Interviewer: The target is the chemotaxis protein CheY from Pseudomonas fluorescens, and the binder is a 68-residue miniprotein.
Target sequence: MSKKSTRILIADEQHFSRLRIERWFNQLGYYRVAPVQNLEELLSLVEYGSEPIDLLVINAALGHGKLNLLDFCLDNRQLARVMIYDGQRAHLPVITGCAQQMVHVSHAVLPELPLIQRLMALVDPLRPSVGTVISVR
Starting binder sequence: GPPLVPLIIRDRNGRVLAEALIDPEAAEPNSIISIRFLDDGRVRIDAYPAGAPLDQPRTIIRPLRPPQ

The predicted pose of the binder on its target:
Amino acid sequence: MSKKSTRILIADEQHFSRLRIERWFNQLGYYRVAPVQNLEELLSLVEYGSEPIDLLVINAALGHGKLNLLDFCLDNRQLARVMIYDGQRAHLPVITGCAQQMVHVSHAVLPELPLIQRLMALVDPLRPSVGTVISVR
Amino acid sequence: GPPLVPLIIRDRNGRVLAEALIDPEAAEPNSIISIRFLDDGRVRIDAYPAGAPLDQPRTIIRPLRPPQ
Repeated sequence: MSKKSTRILIADEQHFSRLRIERWFNQLGYYRVAPVQNLEELLSLVEYGSEPIDLLVINAALGHGKLNLLDFCLDNRQLARVMIYDGQRAHLPVITGCAQQMVHVSHAVLPELPLIQRLMALVDPLRPSVGTVISVR
Repeated sequence: GPPLVPLIIRDRNGRVLAEALIDPEAAEPNSIISIRFLDDGRVRIDAYPAGAPLDQPRTIIRPLRPPQ
């Protein structure tokens, strides 16, 4: 899948955080990036969206007080890959067992370019640098 | 050395599906822990401490607990 066709959602309540993360993805050549500010919007996109989502980057804080809704959103076949970040360190969500989903977890307060670059090397193997091949089953 | 950090994977009902002990460096803010459920009923956990090469994760594979 090419970088220009890769569909990325960034779910975080804070507008500034979403813009900063989007900027890092743009610097890596990913431009199909859409913001989501709450779990209700995320649910609409995963339930009624017409196109699969290749990567969800989500702040675990969105699940605060809404863990059932967070779990329901994440247990969806349209979400092949999920990156969860939790800078609060006390509230990692329960990771559900979905055989076709790969979940990445980080305790970063806000993902920065080095973390996002390493994430995309893990999740987008069709675009690794020459001499590095990572197979994920 | 510093103590290992437990990683507990649960289903939606809170039942433990798998447990692993990871190095504390892999629980630091800029580390990545990758979790993938395998087709044969196991879970693969790849830990990537911050700054570590992506071709050298610490890999832990555990059977998932069966239902009931």
No laboratory has measured anything here: the structures are computed, and each effect is called from how a structure prediction model rates the interface. So if I introduce A27L, A50E and G51D together, all in binder loops, does predicted binding go down?

Designer: No, it goes up. In the starting design, the binder's Ala27 only grazes the target's His107, while Leu27 packs against it. Glu50 keeps the slight contact with the target's Arg118 that Ala50 had, and Asp51 loses the one Gly51 had. Nearby, the side chain of binder Asn30 now hydrogen-bonds to the backbone of target Leu115, and its own backbone bonds to Arg118. The backbone bond from binder Pro29 to target Ser106 is lost. Leucine's larger greasy surface probably helps at 27, but the three edits came together, so none can claim the gain. All three are carried forward, and this becomes the parent sequence, meaning the best design so far.

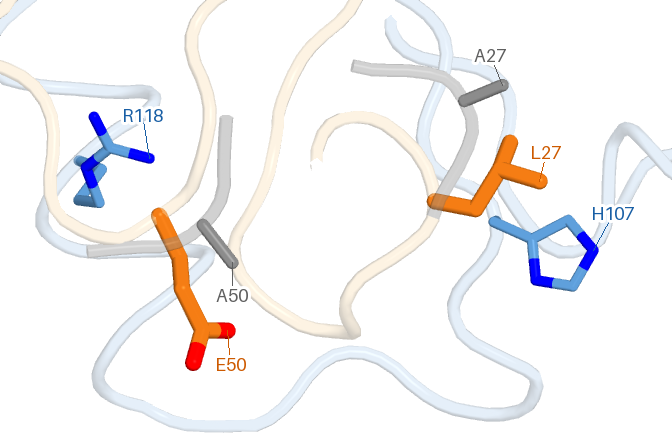
A27L and A50E with the target's His107 and Arg118; old side chains are gray, new ones orange and target residues blue. Only one of the repeated predictions is pictured each time, with dashes for its possible hydrogen bonds; some don't hold up in repeat predictions, and the text doesn't count them.

Interviewer: I'm planning to introduce S31G, in the loop just before the binder's third strand. What happens to predicted binding?

Designer: It decreases. Ser31 lightly touches the target's Val105, Ser106, Leu115 and Arg118, and Gly31 touches the same four. What visibly changes is next door: binder Tyr48 loses its backbone hydrogen bond to Arg118. Glycine removes a small polar side chain, but the contacts at 31 don't explain the drop. The parent sequence keeps Ser31.

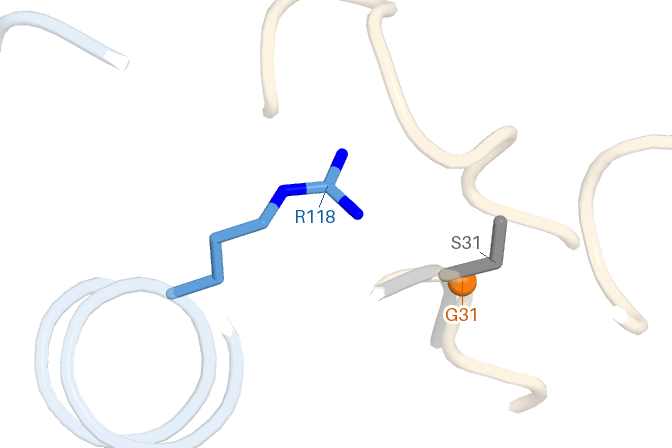
S31G beside the target's Arg118.

Interviewer: Tell me what P49R does to predicted affinity for the target. That position is in a binder loop, right after strand 4.

Designer: Lowers it, by a wide margin. Pro49 gives a backbone hydrogen bond to the target's Arg118, and Arg49 still makes it. Even so, the whole binder shifts on the target, and the neighboring backbone bond from Tyr48 to Arg118 disappears. A likely reason is charge: the edit brings a second positive side chain close to Arg118. Pro49 stays.

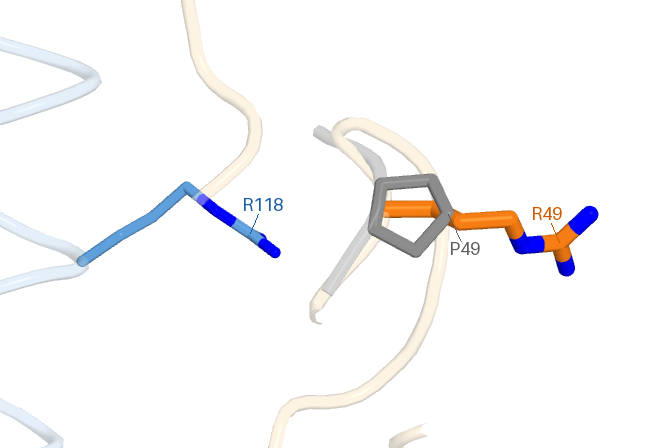
P49R and the target's Arg118.

Interviewer: Does the variant with N30Y, I35Y and P49M weaken or strengthen the predicted association with the target? Residues 30 and 49 are in loops, and 35 is in strand 3.

Designer: It weakens it greatly, to the point where the binder's placement can't be trusted, so there are no new contacts to read. At stake in the parent are Asn30's side-chain bond to the backbone of target Leu115, its backbone bond to Arg118, the backbone pairing of Ile35 with target Val103, and Pro49's backbone bond to Arg118. Two bulky aromatic rings may simply be too large for their sites, but the edits can't be separated. None is kept.

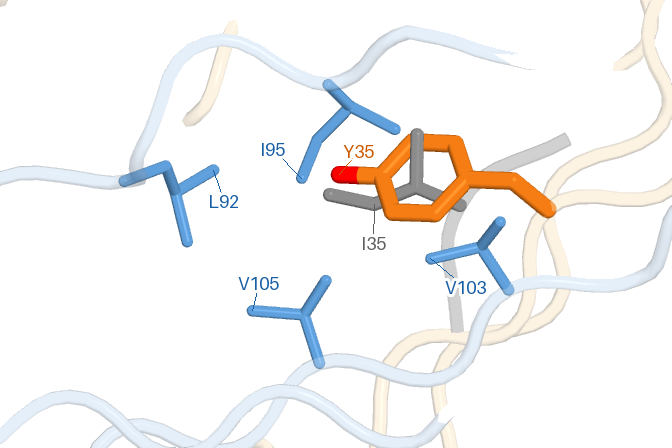
I35Y with the target's Leu92, Ile95, Val103 and Val105.

Interviewer: So if I introduce A47L, in the binder's strand 4, does predicted binding go down?

Designer: No, it goes up. Neither Ala47 nor Leu47 has a steady contact with the target. The one change at the interface is elsewhere: the backbone hydrogen bond from binder Pro29 to target Ser106 returns. The larger hydrophobic side chain might steady the binder itself, but the contacts don't show how the gain arises. A47L is carried forward, so the parent sequence now has Leu27, Leu47, Glu50 and Asp51.

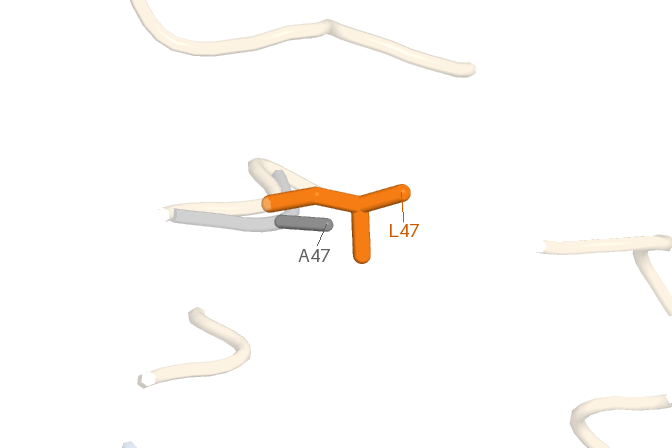
A47L on the binder, with no target residue close enough to be drawn.

Interviewer: I'm planning to introduce R12D, R36P and E50M. Positions 12 and 50 are in loops, and 36 is in strand 3. What happens to predicted binding?

Designer: It decreases sharply, and the model offers no dependable placement. In the parent, Arg12 forms a salt bridge with the target's Asp71 and packs against it, Arg36 lies against target Met102, and Glu50 touches Arg118 only lightly. Asp12 would set negative against negative at Asp71, which plausibly hurts. How much R36P or E50M adds is unknown. The parent sequence is unchanged.

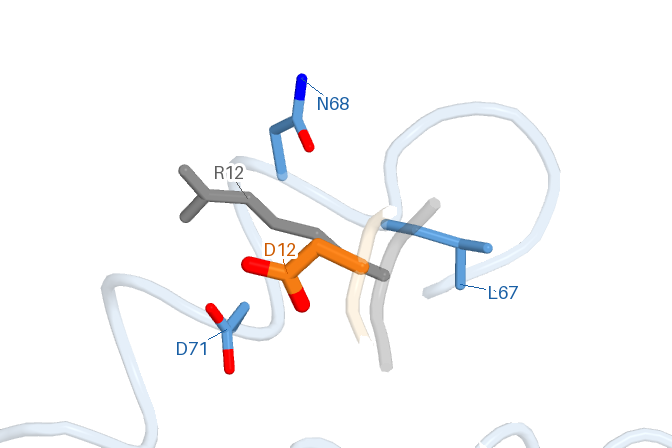
R12D laid onto the parent's pose, near the target's Leu67, Asn68 and Asp71.

Interviewer: Tell me what R36S alone does to predicted affinity for the target.

Designer: Lowers it. The long side chain of Arg36 packs on the target's Met102. Ser36 only brushes Met102 and Gln101. Binder Phe37 picks up packing on target Thr96, but that doesn't make up the loss. The simplest inference is size: serine is too short to cover Met102. Arg36 remains.

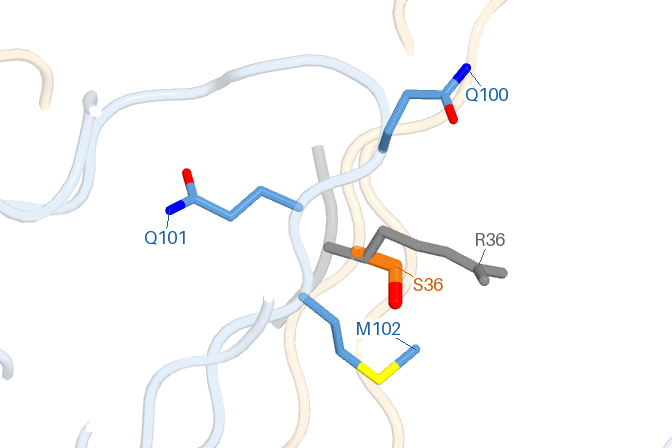
R36S with the target's Gln100, Gln101 and Met102.

Interviewer: Does the variant with L27K, N30F and A52E, all in loops, weaken or strengthen the predicted association?

Designer: It weakens it greatly. Lys27 loses the packing Leu27 had on target His107. Phe30 has no steady contact, so both of Asn30's hydrogen bonds go, the one to Leu115 and the one to Arg118. Glu52 keeps Ala52's backbone bond to Arg118. Further off, Arg12 no longer packs on target Asp71, and the backbone bonds from Pro29 to Ser106 and from Tyr48 to Arg118 vanish. Ser31 gains a hydrogen bond to Arg118 and Phe37 packs on Gly97, too little to compensate. Phenylalanine's side chain can't hydrogen-bond as asparagine's does, a probable part of the loss, though the edits aren't isolated. All three are dropped.

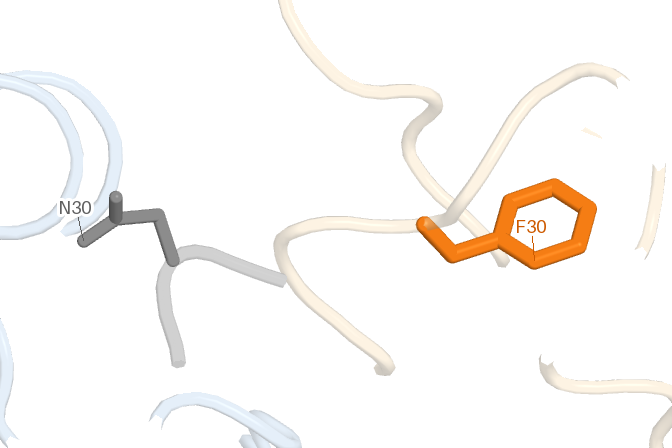
N30F with the old binder laid onto the new pose, and no target residue close enough to be drawn.

Interviewer: So if I introduce R10N in strand 1, I33V in strand 3 and Y48M in strand 4, does predicted binding go down?

Designer: Yes, it drops steeply, and no reliable pose comes out. In the parent, Arg10 lightly touches the target's His91 and Val94, Ile33 pairs backbone to backbone with Val105, and Tyr48 packs on Leu122 while its backbone bonds to Arg118. Methionine is hydrophobic but has no aromatic ring, which may matter at 48. This combination can't show which edit does the damage. The parent sequence stands.

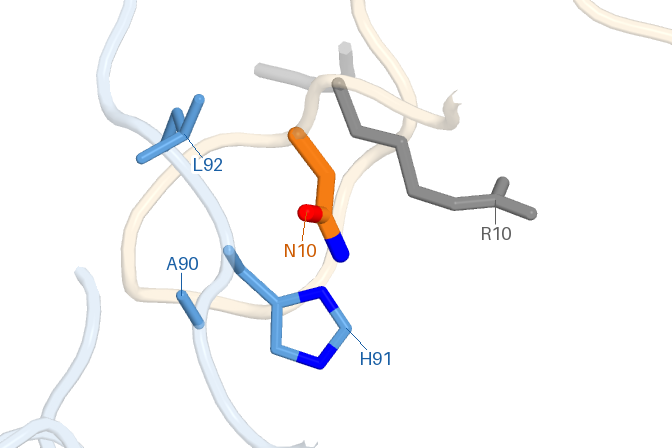
R10N laid onto the parent's pose, near the target's Ala90, His91 and Leu92.

Interviewer: I'm planning to introduce R12L in a loop, with I32M and I35V in strand 3. What happens to predicted binding?

Designer: It decreases by a large amount, although much of the contact survives. Leu12 still packs on the target's Asp71 but, being uncharged, can't form Arg12's salt bridge. Met32 keeps Ile32's packing on Leu115, Arg118, Leu119 and Leu122 and adds His104. Val35 keeps the backbone pairing with Val103 and adds packing on Leu92 and Ile95. Lost are Asn30's side-chain bond to Leu115 and Tyr48's backbone bond to Arg118. The missing salt bridge is a reasonable suspect, not a proven one. None of the three is kept.

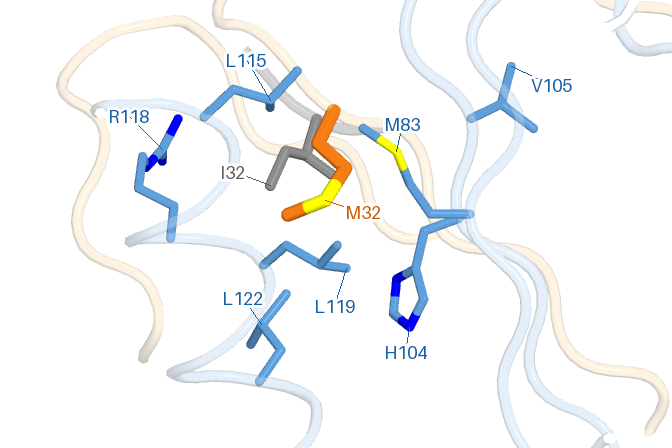
I32M among the target's Met83, His104, Val105, Leu115, Arg118, Leu119 and Leu122.

Interviewer: Tell me what Y48Q, on its own, does to predicted affinity for the target.

Designer: Lowers it drastically, and the predicted complex is no longer dependable. Tyr48 packs its ring on the target's Leu122, and its backbone bonds to Arg118. Glutamine is polar and has no ring, so it probably covers Leu122 poorly. As a single edit, this one does isolate the position. Tyr48 stays in the parent sequence.

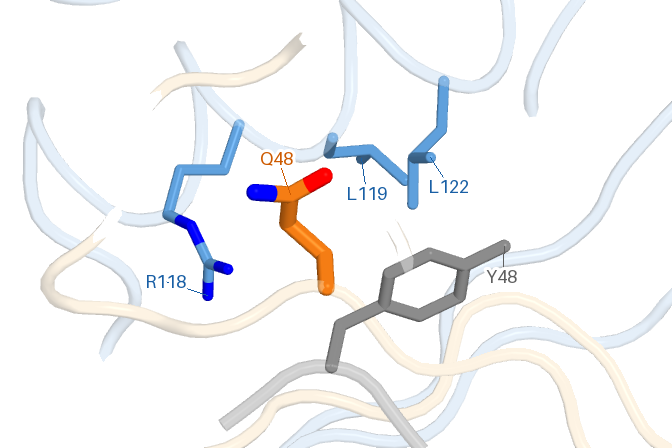
Y48Q laid onto the parent's pose, near the target's Arg118, Leu119 and Leu122.

Interviewer: Does the variant with R12H, S34I and A52E weaken or strengthen the predicted association? Position 34 is in strand 3, the other two in loops.

Designer: It weakens it greatly, again without a trustworthy pose. The parent has Arg12's salt bridge to the target's Asp71, Ser34's hydrogen bond to His104 and Ala52's backbone bond to Arg118. Isoleucine's side chain can't hydrogen-bond to His104, which may contribute, but the three edits can't be told apart. The parent sequence keeps its own residues.

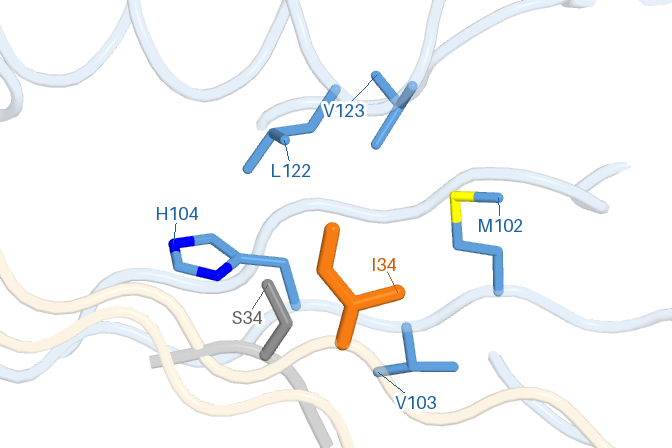
S34I with the target's Met102, Val103, His104, Leu122 and Val123.

Interviewer: So if I introduce I32V, a single edit in strand 3, does predicted binding go down?

Designer: Yes, it drops. Ile32 packs against four target residues: Leu115, Arg118, Leu119 and Leu122. Val32 packs steadily only on Leu122. Valine is one carbon smaller, and that lost bulk is the likely reason. Ile32 is retained.

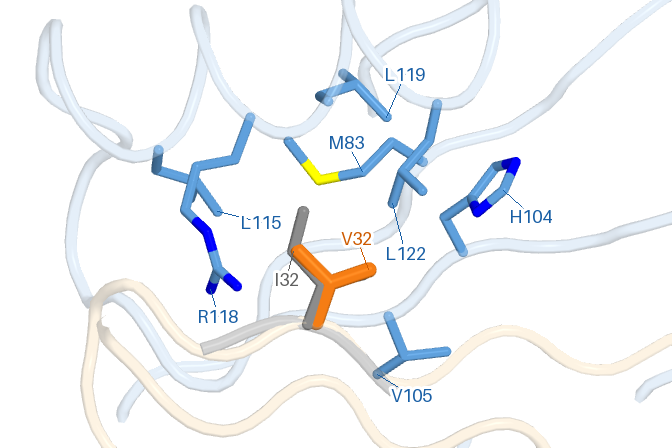
I32V with the target's Met83, His104, Val105, Leu115, Arg118, Leu119 and Leu122.

Interviewer: I'm planning to introduce I33L, the next residue along. What happens to predicted binding?

Designer: It decreases. Leu33 keeps the backbone-to-backbone hydrogen bond that Ile33 makes with the target's Val105, and binder Asn30 even gains packing on Pro114. The two side chains are equally large and greasy and differ only in shape, so the contacts don't account for the loss. The parent sequence keeps Ile33.

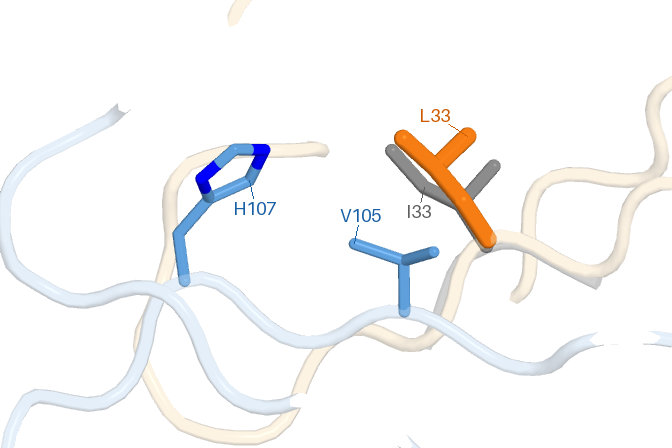
I33L with the target's Val105 and His107.

Interviewer: Tell me what Y48V does to predicted affinity for the target.

Designer: Lowers it severely, and the binder has no reliable placement. The parent's Tyr48 packs on target Leu122 and bonds through its backbone to Arg118. Valine is hydrophobic, so greasiness alone doesn't seem to be enough here; the size and aromatic ring of tyrosine look like what is missing. Tyr48 stays.

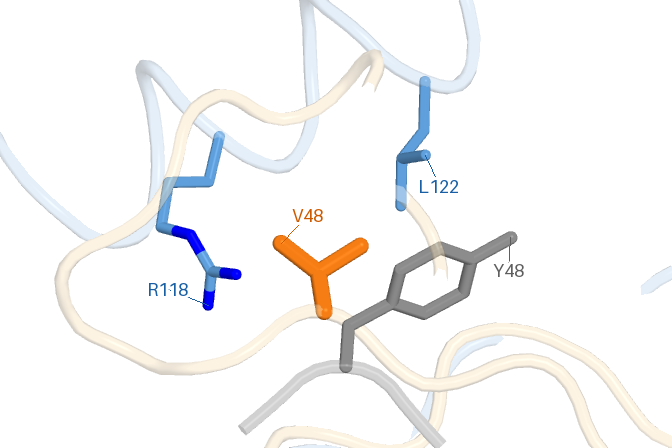
Y48V laid onto the parent's pose, near the target's Arg118 and Leu122.

Interviewer: Does the variant with L27V, S34V and L54P weaken or strengthen the predicted association? Positions 27 and 54 are in loops, 34 in strand 3.

Designer: It weakens it greatly, and the predicted pose is too uncertain to interpret. In the parent, Leu27 packs on the target's His107, Ser34 hydrogen-bonds to His104, and Leu54 packs on Arg118 and Leu122. Valine can't supply the side-chain hydrogen bond of Ser34, one possible factor among three inseparable edits. Nothing is carried forward.

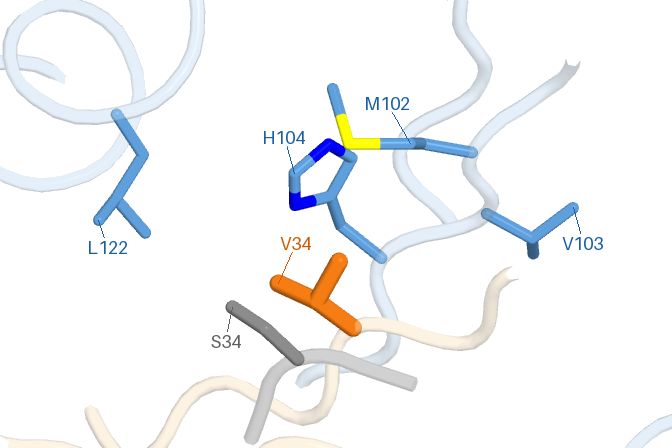
S34V with the target's Met102, Val103, His104 and Leu122.

Interviewer: So if I introduce R12K, N30E and S31L, all in loops, does predicted binding go down?

Designer: Yes, it drops a long way, and the binder shifts on the target. Lys12 is still positive, yet it loses the contact with Asp71 and instead makes a backbone bond to target Asn68. Glu30 keeps the backbone bond to Arg118 but not the side-chain bond to Leu115. Leu31 no longer touches Leu115 or Arg118. Ala52's backbone bond to Arg118 and Leu54's packing on it also go. New contacts form with the target's Ile95, from Arg10 and Ile35, and with Gly97, from Phe37. With the whole pose moved, no single cause stands out. The parent sequence is unchanged.

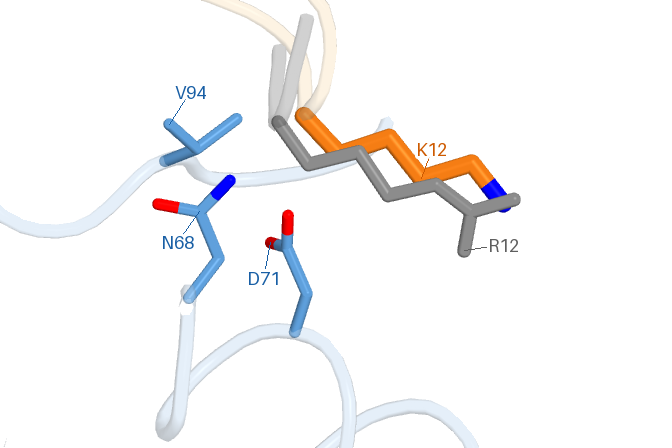
R12K with the old binder laid onto the new pose, near the target's Asn68, Asp71 and Val94.

Interviewer: I'm planning to introduce R12Y and S31E in loops and I35R in strand 3. What happens to predicted binding?

Designer: It decreases heavily, and the pose shifts. Tyr12 packs on target Asp71 without the salt bridge. Glu31 loses its light touch on Leu115 and Arg118. Arg35 actually gains contacts: it packs on Ile95 and Val103, its side chain bonds to the backbone of Gln101, and the backbone pairing with Val103 survives. Against that, Asn30's bond to Leu115, Ile32's packing on Leu119 and Ala52's bond to Arg118 are lost. Tyrosine's lack of positive charge opposite Asp71 may be part of it, but the edits are not isolated. All three are left out.

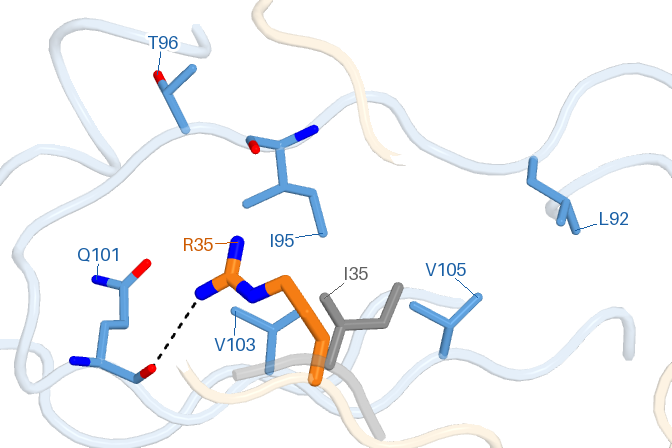
I35R with the target's Leu92, Ile95, Thr96, Gln101, Val103 and Val105.

Interviewer: Which sequence comes out best overall?

Designer: The parent sequence as it now stands: the starting design plus A27L, A47L, A50E and G51D. Its predicted binding is far better than the start's, and its predicted interface is confident. Whether it binds in reality is unknown.
Final binder sequence: GPPLVPLIIRDRNGRVLAEALIDPEALEPNSIISIRFLDDGRVRIDLYPEDAPLDQPRTIIRPLRPPQ

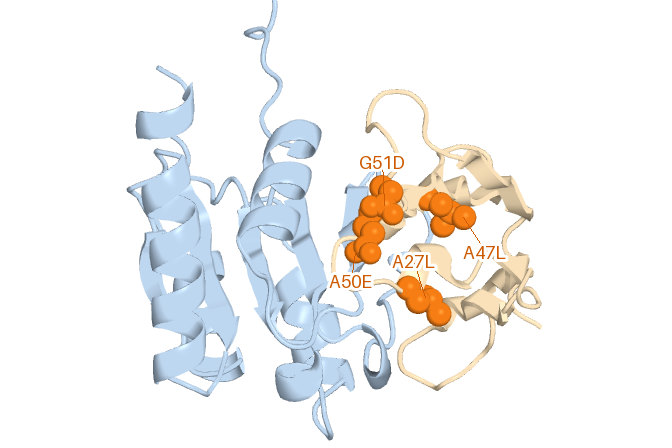
The whole final complex, with the target pale blue, the binder pale orange and the side chains that differ from the start as orange spheres.

Interviewer: What does this target want from a binder?

Designer: The predictions favor a binder whose third strand pairs with the target's edge at Val103 and Val105, while flanking residues cover Leu115, Arg118, Leu119 and Leu122.

The clearest position is 48. It wants tyrosine: glutamine and valine each fail badly there alone. Position 32 wants the full bulk of isoleucine, since valine alone costs binding. Position 33 favors isoleucine over leucine, for reasons the contacts don't reveal. Position 36 wants a long side chain over Met102; serine is too short. At 49, keep proline and avoid arginine beside the target's Arg118. At 31, serine is favored over glycine.

Other preferences are less certain, because the edits came in groups. Arg12 suits the negative Asp71, and every variant that replaces it does much worse, always alongside other edits. Asn30, with its side-chain bond to Leu115, and Ser34, with its bond to His104, look worth keeping on the same footing. So do Ile35, Ala52 and Leu54. Leucine at 27 gives His107 a greasy partner, but it arrived with A50E and G51D. Leucine at 47 helps by itself without touching the target, a reminder that a useful edit need not sit at the interface.

What to avoid follows from this: negative charge facing Asp71, extra positive charge at 49, and trimming the side chains that cover Met102 and the Leu115 to Leu122 surface. New contacts alone are no guarantee either, as I35R and its companions show.